Nanobody variants against a bacterial arsenate reductase

The target is a bacterial arsenate reductase, or possibly one domain of it. The site is a mostly helical surface where hydrophobic side chains lie among acidic residues and lysines.

Target sequence: MTITFYCYPKCGTCRKAKNWFDTNGVGFVEHHIVEDTPSKALVKELIERSELDIKKFFNTSGQKYRELNLKDKLNDMTFDEKLDVLTSDGMLMKRPLTFDENHVTVGFKEAQFEQTWK

Starting nanobody (VHH) sequence: QVQLVETGGGLVQPGGSLRLSCTASGFTFNDYAMNWVRQAPGKGLEWLSLIFGRVDLTSYADSVKGRFTISRDNAKNTLYLQMNSLQPDDTAVYFCARSKDNKLTGGLERLDHWGQGTQVTVSS

Folding the sequences together gives this model.
Amino acid sequence: MTITFYCYPKCGTCRKAKNWFDTNGVGFVEHHIVEDTPSKALVKELIERSELDIKKFFNTSGQKYRELNLKDKLNDMTFDEKLDVLTSDGMLMKRPLTFDENHVTVGFKEAQFEQTWK
Amino acid sequence: QVQLVETGGGLVQPGGSLRLSCTASGFTFNDYAMNWVRQAPGKGLEWLSLIFGRVDLTSYADSVKGRFTISRDNAKNTLYLQMNSLQPDDTAVYFCARSKDNKLTGGLERLDHWGQGTQVTVSS
């Protein structure tokens, strides 16, 4: 199974995740989350597969999220509207976004990576 | 056929206000981010503002932030620019423009359709 890894290269969390893959000998295909932002259709499928609330996929600590005041606006949006906003700018996406055919993780937690990707 | 038609330009005194309208046809207006751009006499194009297609998310150039307000009425397929505290250097032809898609990333290179423009002149 091929692991796909969307990240922002200057992100410390993404660097930690890449170090985990290297240390554990786990292969992956890397994409730049901003320059190669995943499509609306792909992200919809990943959210459904994860069974997580779509808000978990937003970079809520990010500058773009704060500048758009999304904390106060997301609750008034439908799922499809939230998905449009999420995929409109890769800086709004929580990274790294990691998946294969069966699993999805959002962000990096070593224990979660050990259970999911090893 | 995509059409964008600007109206509401004219002559205004410094400190005054003016509201521009842009009527859109030939596409699903709600699915596209919309923009205002201006060109002052003898100058290049200046991107001013963007509004997202489905929800009220906006972005502004620093030169107009706080003075100009972009809005849209999706039921009327109409884009607006409210311009307050106008100064002589706001004198320009103002263009309505459509983004290629519904993205929050602005820029002149992402604009695929333009209106003919409406003249705004600020002079005492």

Numbering is sequential along each chain and follows no antibody scheme. Nothing here is measured: the structures come from a prediction model, and each effect is judged by how that model scores the interface.

In the starting binder's CDR2 loop, Phe52 rests against target Asp84, Val85 and Ser88, and Arg54 forms salt bridges with target Asp80 and Asp84. Binder Val55 meets target Met77 and Glu81, the backbone of binder Asp56 hydrogen-bonds to target Lys73, and binder Leu57 lies against target Leu70, Lys73 and Val85. From CDR3, Lys103 and Leu104 both touch target Ser88. Each round makes one mutation in the current lead, the best binder so far.

1. Leu57→Tyr, in CDR2, is strongly disfavored by the calculation, and the starting design remains the current lead. Leucine sits against target Leu70, Lys73 and Val85, whereas the tyrosine variant cannot be placed on the target with confidence. A long, rigid ring with a polar tip may be too much for this space, though there are no reliable new contacts to confirm it.

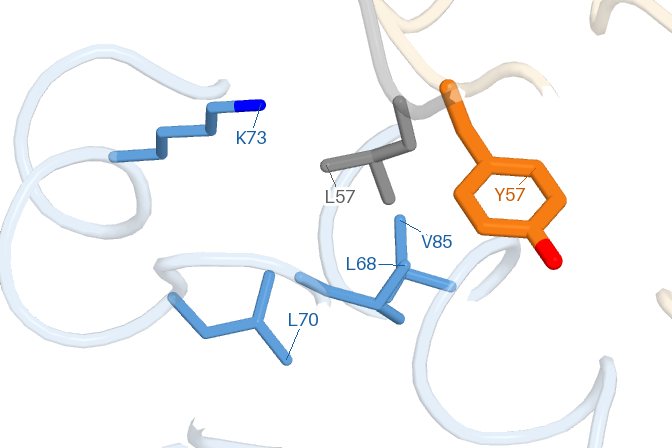
Leu57→Tyr, with the old side chain in gray, the new one in orange, and target Leu68, Leu70, Lys73 and Val85 in blue. Only one of the repeated predictions is pictured each time, with dashes for its possible hydrogen bonds; the text follows the consensus of the predictions, so the two can differ.

2. Gly53→Lys, in CDR2, increases predicted affinity and is carried forward. Glycine has no consistent contact, while lysine lies against target Asp84 and forms a salt bridge with it. Binder Arg54 loses its own bridge to that aspartate, and binder Asn102 gains a hydrogen bond to the aspartate's backbone. The added interactions appear to outweigh both the lost bridge and the proximity of another positive charge, target Lys40.

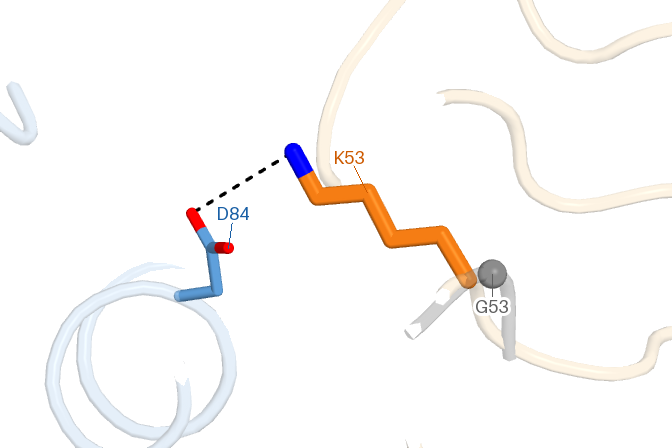
Gly53→Lys, shown with target Asp84.

3. Phe52→Leu, in CDR2, is inferior by the score, so the current lead keeps phenylalanine. The ring spans target Asp84, Val85 and Ser88, but leucine only grazes Ser88. The hydrogen bond from binder Asn102 to the target Asp84 backbone also disappears. In this sequence background, the smaller side chain seems to leave the helix poorly covered.

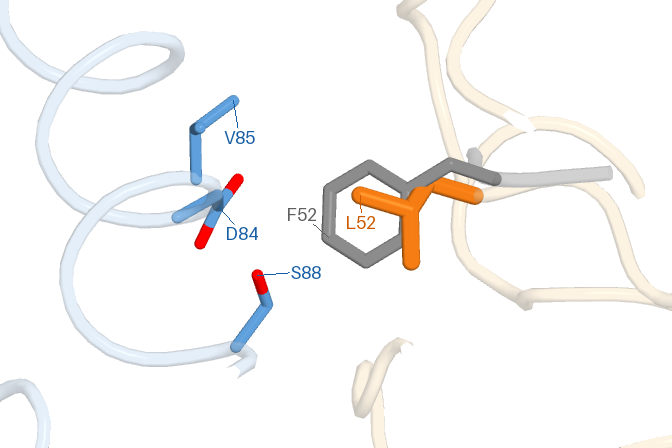
Phe52→Leu beside target Asp84, Val85 and Ser88.

4. Leu57→Val is predicted to stabilize the complex and joins Lys53 in the current lead. Valine keeps the contact with target Leu70 and trades target Lys73 and Val85 for Leu68. Binder Arg54 picks up a salt bridge to target Asp80, a pairing also seen at the start, while binder Asn102 loses its bond to the target Asp84 backbone. A shorter, branched hydrophobic group may let CDR2 settle more comfortably beside the target's leucines.

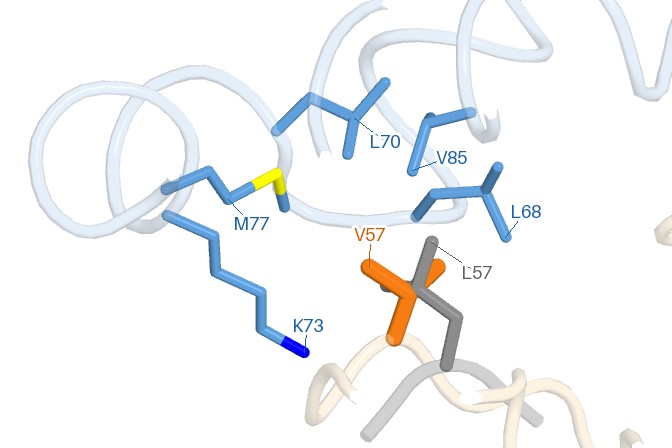
Leu57→Val among target Leu68, Leu70, Lys73, Met77 and Val85.

5. Leu104→Asn, in CDR3, sharply decreases predicted affinity and is dropped. Both side chains touch target Ser88, and the contact that goes missing lies elsewhere, between binder Phe52 and target Asp84. That alone hardly explains so large an effect. Asparagine is not much smaller than leucine, which suggests that the position depends on nonpolar character.

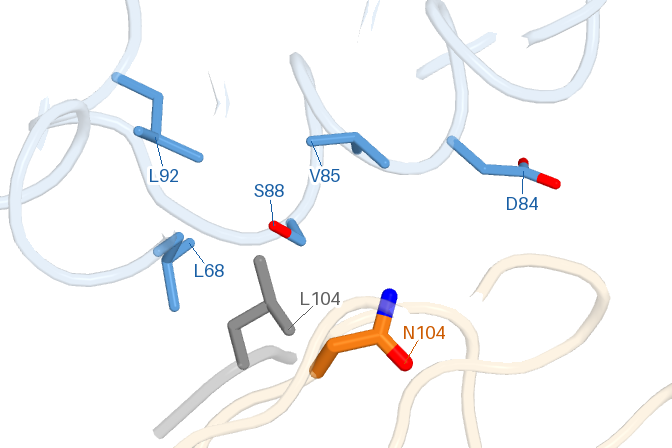
Leu104→Asn with target Leu68, Asp84, Val85, Ser88 and Leu92.

6. Asn102→Leu, in CDR3, is disfavored by the calculation and is not kept. Asparagine only brushes target Ser88; leucine rests against target Asp84, and binder Lys103 gains a hydrogen bond to the backbone of target Thr87. In CDR2, however, Lys53 loses its packing against target Asp84, Arg54 its bridge to target Asp80, and Val57 its contact with target Leu70. The leucine may gain its place by crowding the neighboring loop.

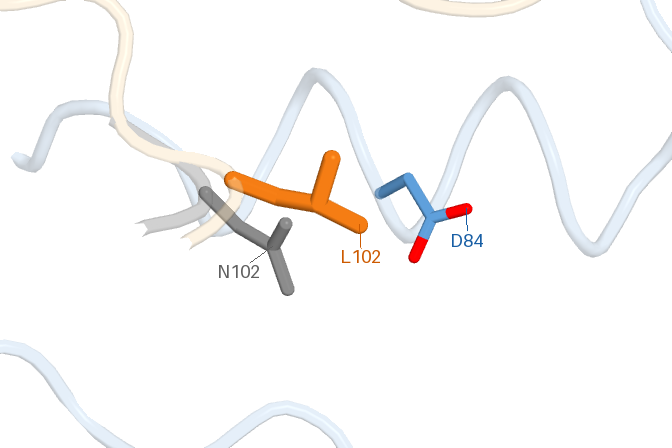
Asn102→Leu next to target Asp84.

7. Leu104→Asp is predicted to destabilize the complex severely, and leucine stays. The current lead meets target Ser88 through this position, but the variant has no dependable binding geometry. Aspartate removes hydrophobic surface and brings a negative charge toward an already acidic site, and either could contribute.

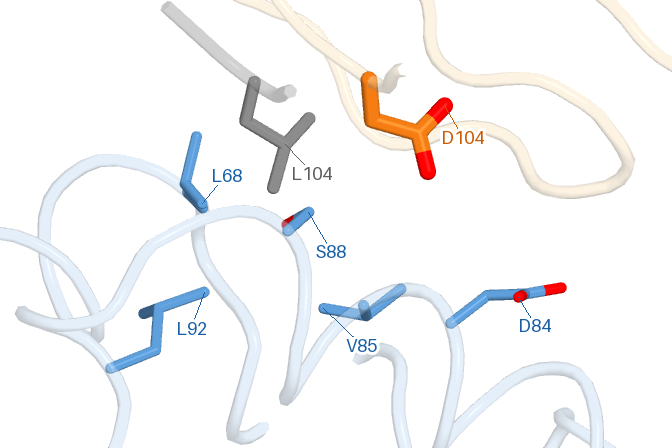
Leu104→Asp laid onto the earlier design's pose, with target Leu68, Asp84, Val85, Ser88 and Leu92.

8. Arg54→Glu, in CDR2, is far inferior by the score and is set aside. In the current lead, arginine bridges to both target Asp80 and Asp84, despite lying near target Lys40. Glutamate gives up those bridges and puts its negative charge close to that of Asp84. Binder Val55 also loses target Met77, although binder Leu104 gains target Leu68. Turning attraction into repulsion is the likeliest cause.

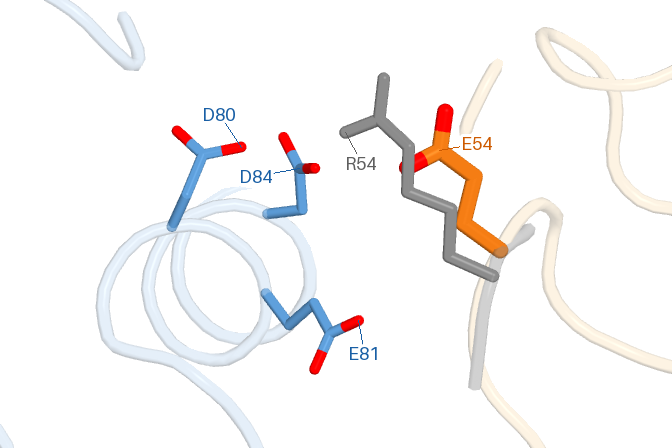
Arg54→Glu with target Asp80, Glu81 and Asp84.

9. Phe52→Leu, now made in a binder carrying Val57, is favored by the calculation and enters the current lead. Leucine gives up the ring's contact with target Asp84 but holds target Val85 and Ser88. In CDR3, Lys103 gains a hydrogen bond to the target Thr87 backbone and Leu104 reaches target Asp89. Against that, binder Val57 loses target Leu70, and binder Lys53 comes near target Lys40 again. The same mutation was disfavored in round 3, and the two backgrounds differ only at position 57. Valine there may allow a seating in which the smaller residue at 52 can reach the helix.

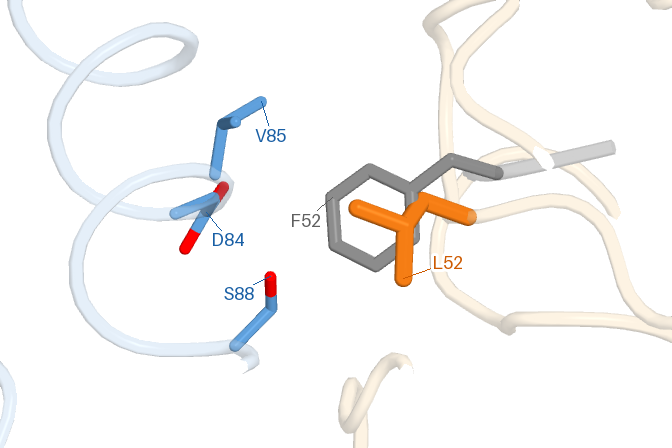
Phe52→Leu, drawn with target Asp84, Val85 and Ser88.

10. Lys53→Gly, a return to the starting residue, greatly decreases predicted affinity, so lysine is retained. The salt bridge and packing with target Asp84 vanish, and glycine makes no lasting contact in their place. Neither relief from the charge of target Lys40 nor a new contact between binder Val55 and target Val85 compensates. Together with round 2, this points to the lysine's hold on Asp84 as a major contribution.

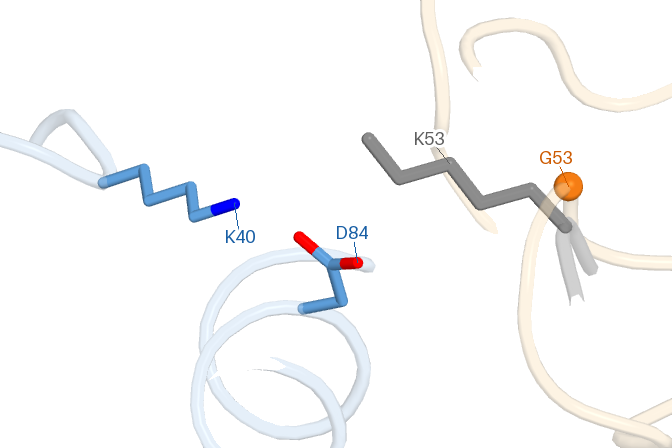
Lys53→Gly with target Lys40 and Asp84.

11. Leu104→Pro is heavily disfavored by the calculation, leaving the current lead unchanged. Leucine now lies against target Leu68, Ser88 and Asp89, and its backbone hydrogen-bonds to the backbone of Ser88. With proline, the model finds no convincing arrangement of the complex. Proline lacks an amide hydrogen and restricts the main chain, so it could disrupt that bond as well as the side-chain fit.

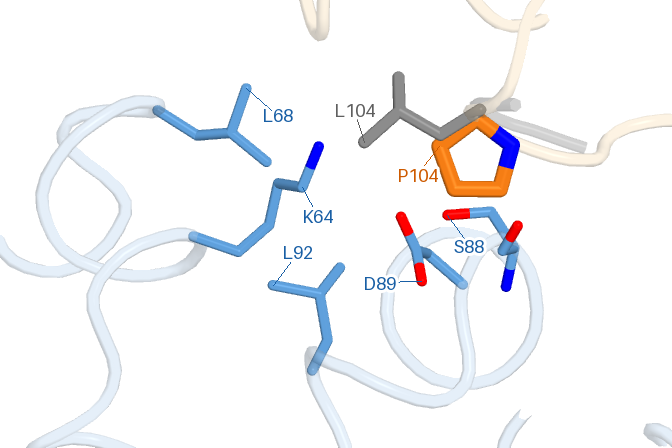
Leu104→Pro superimposed on the earlier design's pose, with target Lys64, Leu68, Ser88, Asp89 and Leu92.

12. Lys53→Pro is predicted to destabilize the complex markedly and is discarded. Like glycine, proline makes no persistent contact where lysine engages target Asp84. Its ring may also strain CDR2, but since a flexible and a rigid replacement both fare badly, the missing lysine side chain is the simpler explanation.

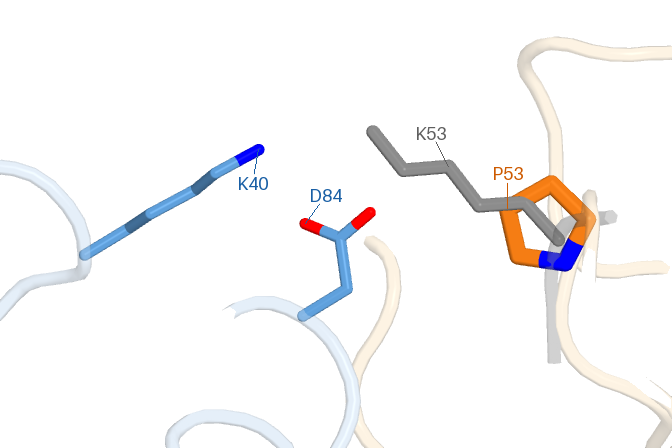
Lys53→Pro alongside target Lys40 and Asp84.

13. Val57→Ser is much inferior by the score, and valine stays. Valine touches target Leu68 in the current lead, while the serine variant's placement is too uncertain for its contacts to be read. Serine is probably too small and polar for this hydrophobic patch. Taken with tyrosine and leucine, it suggests that position 57 needs a compact side chain that is still nonpolar.

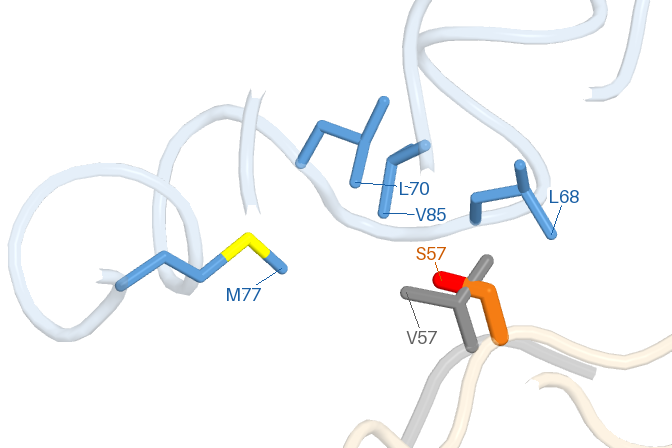
Val57→Ser among target Leu68, Leu70, Met77 and Val85.

14. Val55→Tyr, in CDR2, causes a large decrease in predicted affinity and is not adopted. Valine contacts target Met77 and Glu81. Tyrosine stays against Glu81 and adds a hydrogen bond to it, but loses Met77. Next door, binder Arg54 moves away from target Lys40 and loses its salt bridge to target Asp84. The ring seems to disturb more than its hydrogen bond can repay.

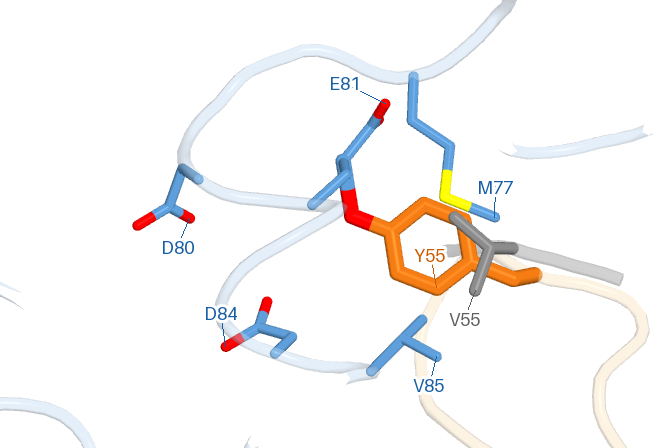
Val55→Tyr with target Met77, Asp80, Glu81, Asp84 and Val85.

15. Leu52→Asp is strongly disfavored by the calculation, and the current lead stands. Leucine covers target Val85 and Ser88, whereas the aspartate variant yields no trustworthy model of the complex. Burying a carboxylate against valine would be costly, and nearby target Asp84 could repel it.

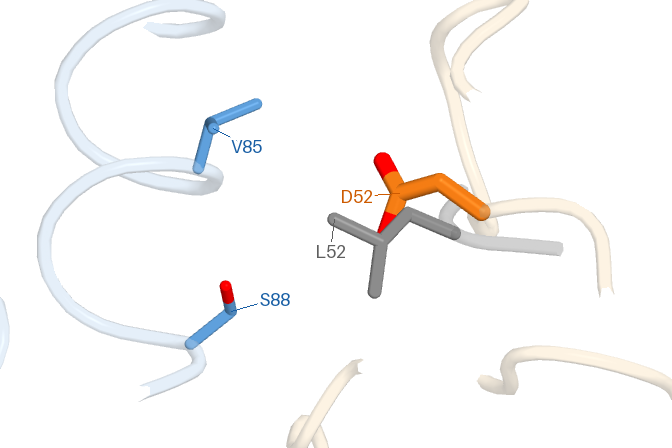
Leu52→Asp beside target Val85 and Ser88.

16. Val55→Ile is inferior by the score, so valine is kept. Isoleucine touches the same target residues, Met77 and Glu81, but binder Lys53 loses its packing against target Asp84. One extra carbon may be enough to nudge the loop, which would fit the larger penalty for tyrosine at this position.

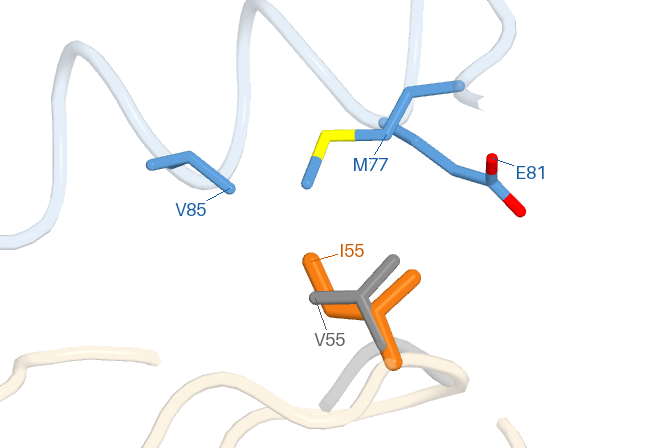
Val55→Ile with target Met77, Glu81 and Val85.

The best design overall is the lead from round 9, which carries Phe52→Leu/Gly53→Lys/Leu57→Val. It is far superior to the starting design by the score, and its interface is predicted with confidence.

Final sequence: QVQLVETGGGLVQPGGSLRLSCTASGFTFNDYAMNWVRQAPGKGLEWLSLILKRVDVTSYADSVKGRFTISRDNAKNTLYLQMNSLQPDDTAVYFCARSKDNKLTGGLERLDHWGQGTQVTVSS

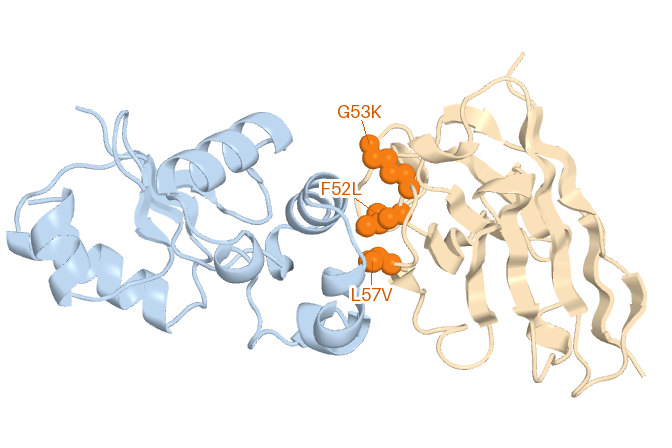
The whole final complex, with the target in pale blue, the binder in pale orange, and the side chains that differ from the start as orange spheres.

The predictions favor a binder that meets this target's acidic helix with positive charge and surrounds that pairing with modestly sized hydrophobic groups. Binder Lys53 pairs with target Asp84, and binder Arg54 with target Asp80 and Asp84, and both are favored even with target Lys40 nearby. Valine is the best residue tried at binder position 55, against target Met77 and Glu81, and at 57, against target Leu68. Binder position 52 calls for a hydrophobic side chain over target Val85 and Ser88. It is best chosen together with 57, since phenylalanine is preferred alongside Leu57 and leucine alongside Val57.

In CDR3, the calculation favors leucine at 104, against target Leu68, Ser88 and Asp89, with its backbone free to bond to Ser88. Hydrogen bonds from binder Lys103 to the target Thr87 backbone and from the binder Asp56 backbone to target Lys73 complete the modelled interface, though neither position is varied here.

The predictions argue against negative charge at binder positions 52, 54 and 104, glycine or proline at 53, asparagine or proline at 104, serine at 57, and side chains larger than valine at 55 or 57. They also disfavor a new contact that comes at the expense of the Lys53 and Arg54 interactions, as with leucine at 102 or tyrosine at 55.